Designing a minibinder against a Ferrimonas Hpt domain-containing protein

Target, an Hpt domain-containing protein from Ferrimonas: MAVILNETCIDNLAADAGEDLLGELITVFIDEMEHRQEQVREANVMGQYQELAHSIKGSALTFGADALAEIAKEIEHRSKDQDQEVTAKLPELELCLKQTREQYQNYLNKLP

Starting binder: QKKKKEKKYLLMEYFLRIFEKIFERRVRRILEEAEEEEDPEDPDEEVEDALDSLLDLYESLERYLEKQ

Every structure and every effect on binding described here comes from computation rather than measurement.

1. The binder change S60A is predicted to stabilize the complex. Ser60, in the second helix, hydrogen-bonds to target Glu32. Alanine gives up that bond but still rests against the glutamate, and binder Asp56 gains packing with target Ser55. A small, helix-favoring side chain seems to suffice here. This variant becomes the parent sequence, the best so far, on which further changes are made.

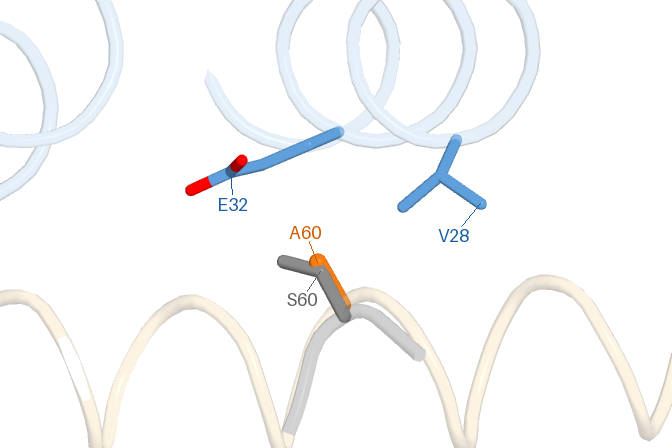
S60A beside target Val28 and Glu32, with the old side chain in gray, the new one in orange and target residues in blue. Only one of the repeated predictions is pictured each time, with dashes for its possible hydrogen bonds; some don't hold up in repeat predictions, and the text doesn't count them.

2. Together, Y14M, I18M and K21F, all in the first helix, are predicted to be tolerated, with no net gain. Met14 reaches target Glu24 and Leu25 as well as Leu21, Met18 moves to target Leu13 and Leu25, and Phe21 meets target Asn12, Leu13, Asp16 and Thr62. However, the binder shifts, and its Phe15, Phe19 and Leu57 each lose a contact, perhaps cancelling the gains. The parent sequence stays.

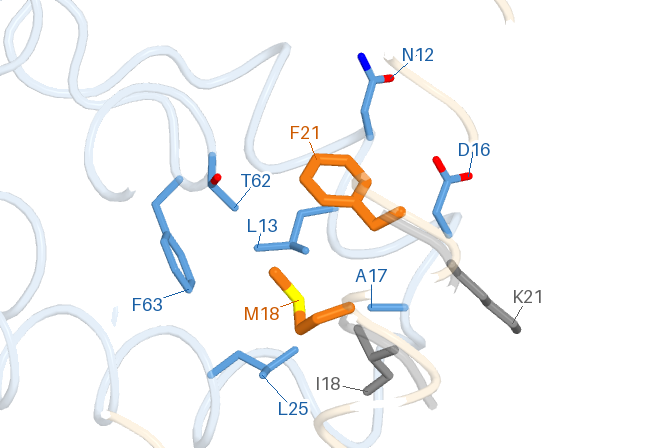
I18M and K21F, with target residues including Leu13, Asp16, Leu25 and Thr62.

3. K21Q is predicted to be neutral and is not kept. Lysine and glutamine both only graze target Asp16, so the positive charge apparently contributes little.

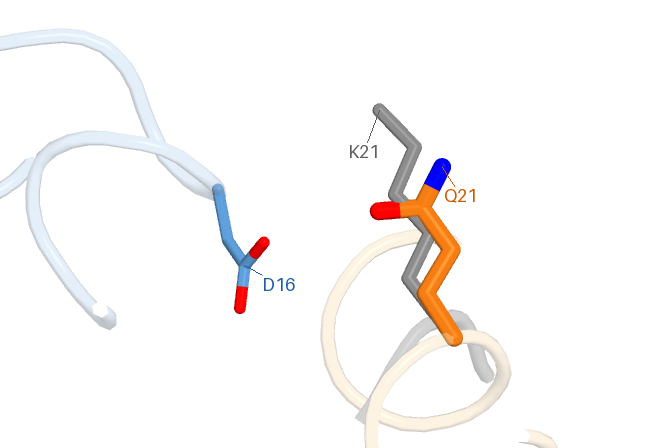
K21Q near target Asp16.

4. D56H is predicted to destabilize the complex and is dropped. Binder Asp56 forms a salt bridge with target Arg36 and a hydrogen bond to target Ser55. Histidine keeps the hydrogen bond but lacks the negative charge for the bridge, a likely source of the penalty. Binder Arg63 also loses its hydrogen bond to target His35.

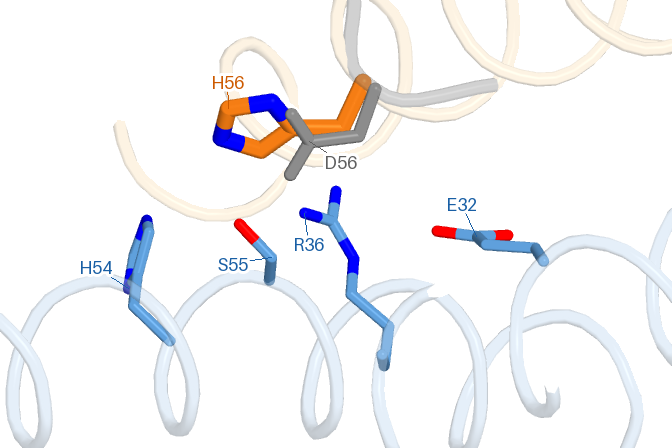
D56H among target Glu32, Arg36, His54 and Ser55.

5. A60I is predicted to be damaging, so alanine stays. Isoleucine still lies against target Glu32, but binder Asp56, one helical turn away, loses its hold on target Arg36 and Ser55. The branched side chain probably keeps this stretch of helix from settling close to the target.

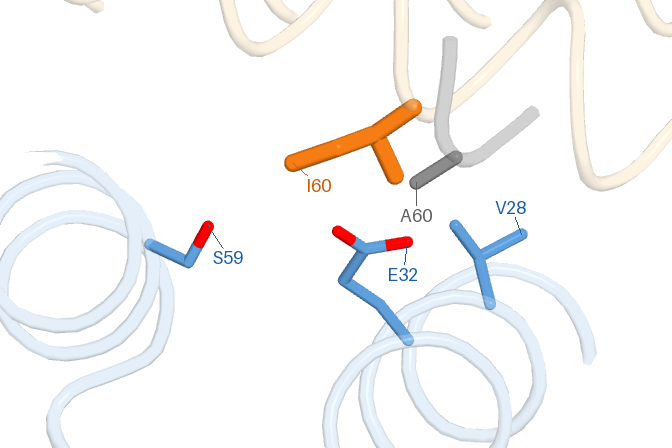
A60I with target Val28, Glu32 and Ser59.

6. The pair F15L and S53A is predicted to be advantageous. Binder Phe15 lies against target Leu21, Glu24 and Val28, whereas the smaller leucine contacts Glu24 and Leu25, and binder Ile18 now reaches target Leu21 and Leu25. Ala53, like the serine before it, sits on target Gly58, where the absence of a side chain allows a close approach. Either change could supply the benefit, and both enter the parent sequence.

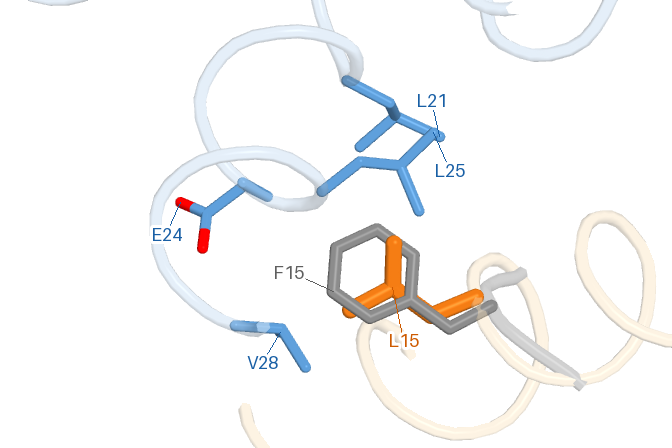
F15L against target Leu21, Glu24, Leu25 and Val28.

7. Combining I18W with K21N is predicted to destabilize the complex severely. Tryptophan retains target Ala17 and Leu25 and adds Leu13 and Asp16, but loses Leu21. Asn21 has no lasting contact, where lysine lay against target Asp16, and binder Leu15 and Arg63 each lose an interaction. Crowding by the large ring is plausible, although the asparagine may share responsibility. Neither change is kept.

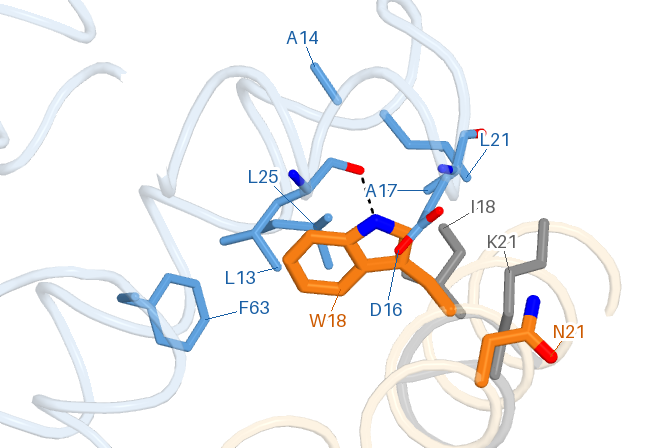
I18W and K21N, with target residues including Leu13, Asp16, Ala17, Leu21 and Leu25.

8. Although chemically conservative, D56E is predicted to be highly damaging, and it is discarded. Glutamate preserves the interactions with target Arg36 and Ser55, but its extra methylene brings negative charge close to target Glu32. Binder Arg63 trades its hydrogen bond to target His35 for a salt bridge with that same Glu32, ending up near the positive Arg36. These like-charge encounters may outweigh the new attractions, which include a bridge from binder Asp49 to target Lys57.

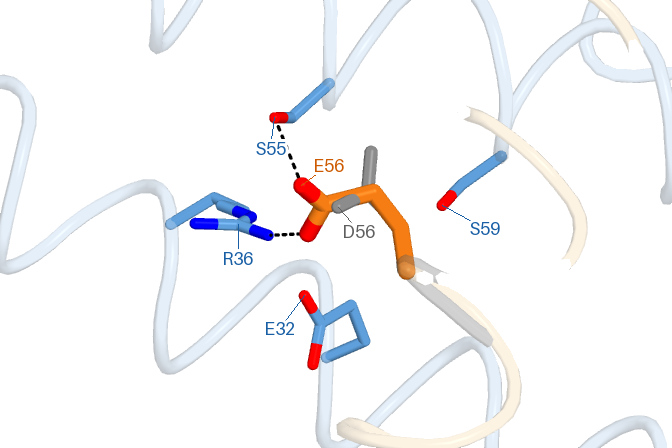
D56E among target Glu32, Arg36, Ser55 and Ser59.

9. A variant carrying Y14R, I18G and L61A is predicted to stabilize the complex and becomes the parent sequence. Arg14 keeps the tyrosine's packing on target Leu21 and adds a salt bridge to target Asp20. Gly18 gives up most of the isoleucine's contacts, while binder Leu15 gains target Leu21 and Val28, possibly because the helix can sit closer. Position 61 only brushes target Val28, before and after. The benefit cannot be assigned to any one change.

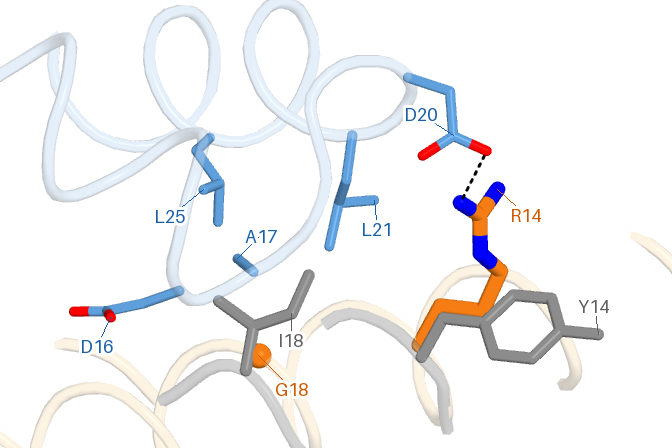
I18G and Y14R, with target residues including Ala17, Asp20 and Leu21.

10. L10R is predicted to be tolerated, without benefit, and is left out. Neither side chain at this first-helix position makes a persistent contact with the target.

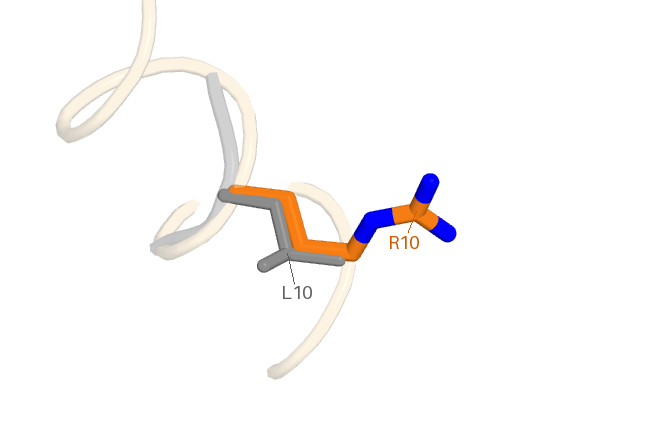
L10R, with no target residue close enough to be drawn.

11. Likewise, E32A in the binder's first helix is predicted to have essentially no effect. Both glutamate and alanine lie away from the interface, and the parent sequence is unchanged.

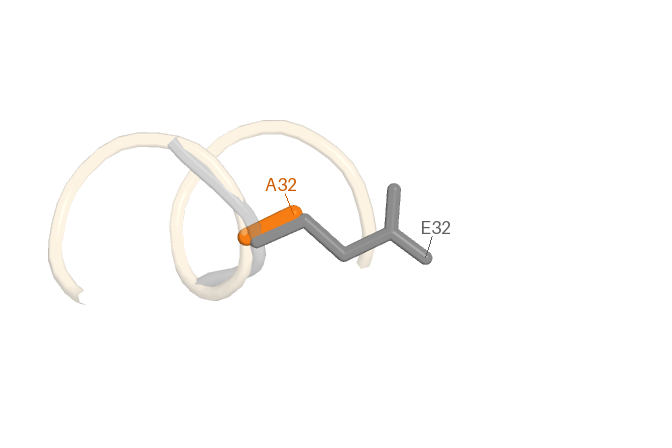
The binder's E32A, with no target residue near enough to show.

12. R14P is predicted to destabilize the complex, so arginine remains. The salt bridge to target Asp20 disappears, and proline hardly reaches target Leu21. Proline also lacks the backbone amide hydrogen that a helix needs. Distortion may therefore add to the cost, as binder Leu11 and Asp52 lose packing against target Glu24 and His54, respectively.

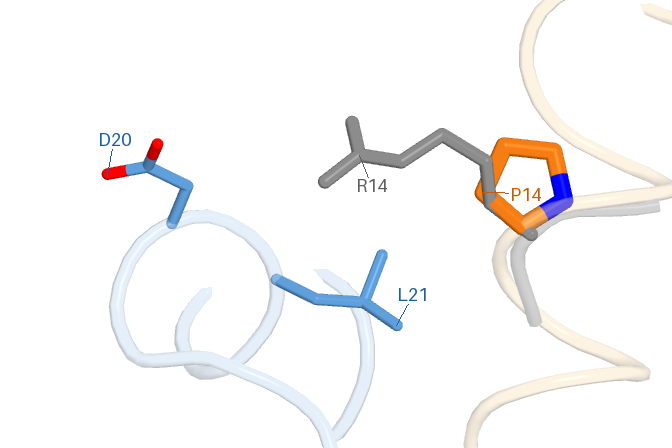
R14P beside target Asp20 and Leu21.

13. L57M is predicted to be neutral and is not adopted. Both side chains extend from the second helix onto target Thr62 and Phe63, and methionine also touches target Ser59. Either flexible or branched, a hydrophobic residue of this size appears adequate.

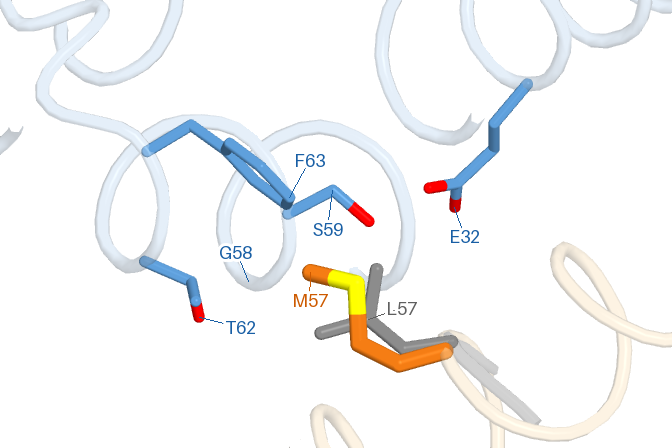
L57M with target residues including Ser59, Thr62 and Phe63.

14. K2T and K21Q together are predicted to be tolerated but no better than the parent sequence, which stays. Position 2 makes no sustained contact as lysine or threonine. Gln21 only skims target Asp16 and Ala17, consistent with variant 3.

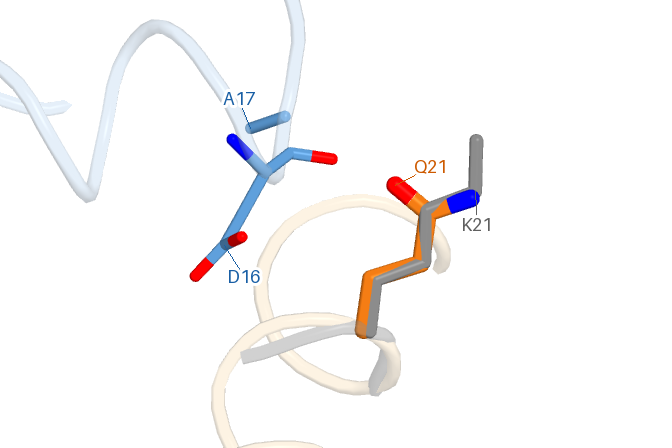
K21Q near target Asp16 and Ala17.

15. L15W is predicted to be strongly damaging and is set aside. Tryptophan touches the same target residues as leucine: Leu21, Glu24 and Val28. The losses fall on the second helix, where binder Asp56 loses its bridge to target Arg36, Leu57 its packing on target Thr62, and Tyr64 its hydrogen bond to target Glu24. Excess bulk on one helix seems to unseat the other.

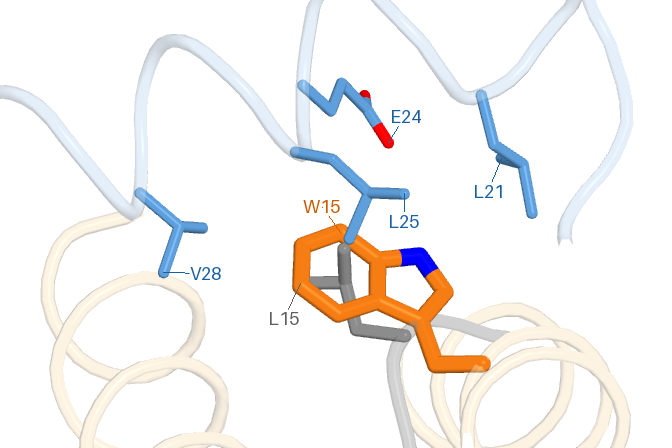
L15W against target Leu21, Glu24, Leu25 and Val28.

16. R26I is predicted to stabilize the complex and is kept. Arginine and isoleucine both make only glancing contact with target Thr62, so direct contacts do not explain the result. The effect may be indirect: along the first helix, binder Phe19 gains packing with target Val28, Ile22 with target Asp16, and Arg25 with target Asn12.

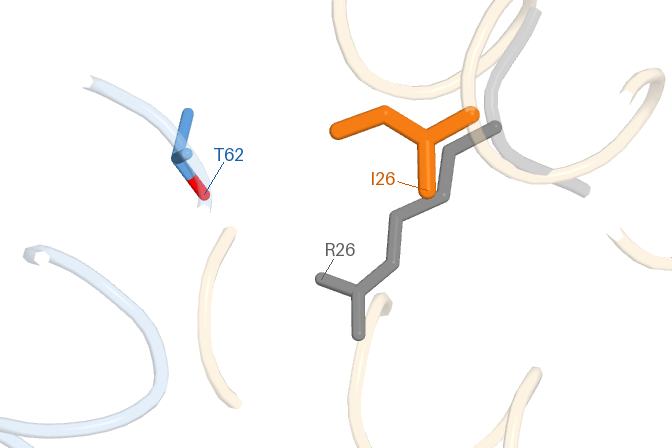
R26I near target Thr62.

The best design carries Y14R, F15L, I18G, R26I, S53A, S60A and L61A, and is predicted to form a far more stable complex than the starting binder.

Final sequence: QKKKKEKKYLLMERLLRGFEKIFERIVRRILEEAEEEEDPEDPDEEVEDALDALLDLYEAAERYLEKQ

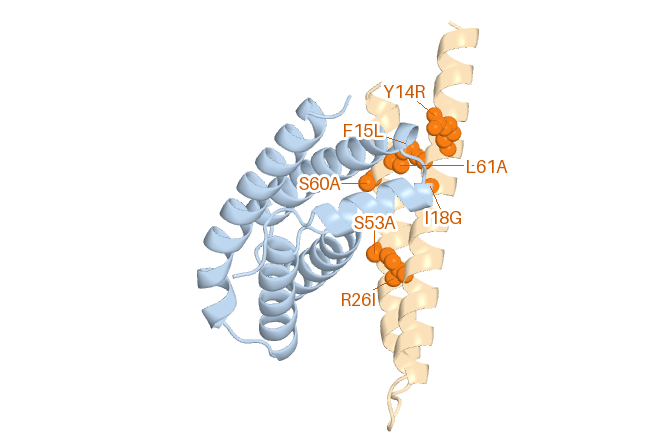
The whole final complex, with the target in pale blue, the binder in pale orange and the side chains that differ from the start as orange spheres.

For this target, the predictions favor a hydrophobic center of moderate bulk. Binder Leu15, Phe19, Ile22 and Leu57 cover target Leu13, Leu21, Leu25, Val28, Thr62 and Phe63, and methionine also serves at 57. Small residues are favored where the helices approach closely, notably alanine at 60 against target Glu32. Alanine at 53 and glycine at 18 fit this pattern, though each arrives with other changes. Isoleucine is preferred to arginine at 26.

Around that center, the modelled interface pairs opposite charges: binder Arg14, Arg25 and Lys67 with target Asp20, Asp16 and Asp31, respectively, and binder Asp56 with target Arg36. Position 56 appears to need both the charge and the short reach of aspartate. Binder Asp52 and Tyr64 add hydrogen bonds to target His54 and Glu24.

The predictions argue against tryptophan at 15 and possibly at 18, isoleucine at 60, proline at 14, and histidine or glutamate at 56. They show little to gain from the changes tried at binder positions 2, 10, 21 and 32.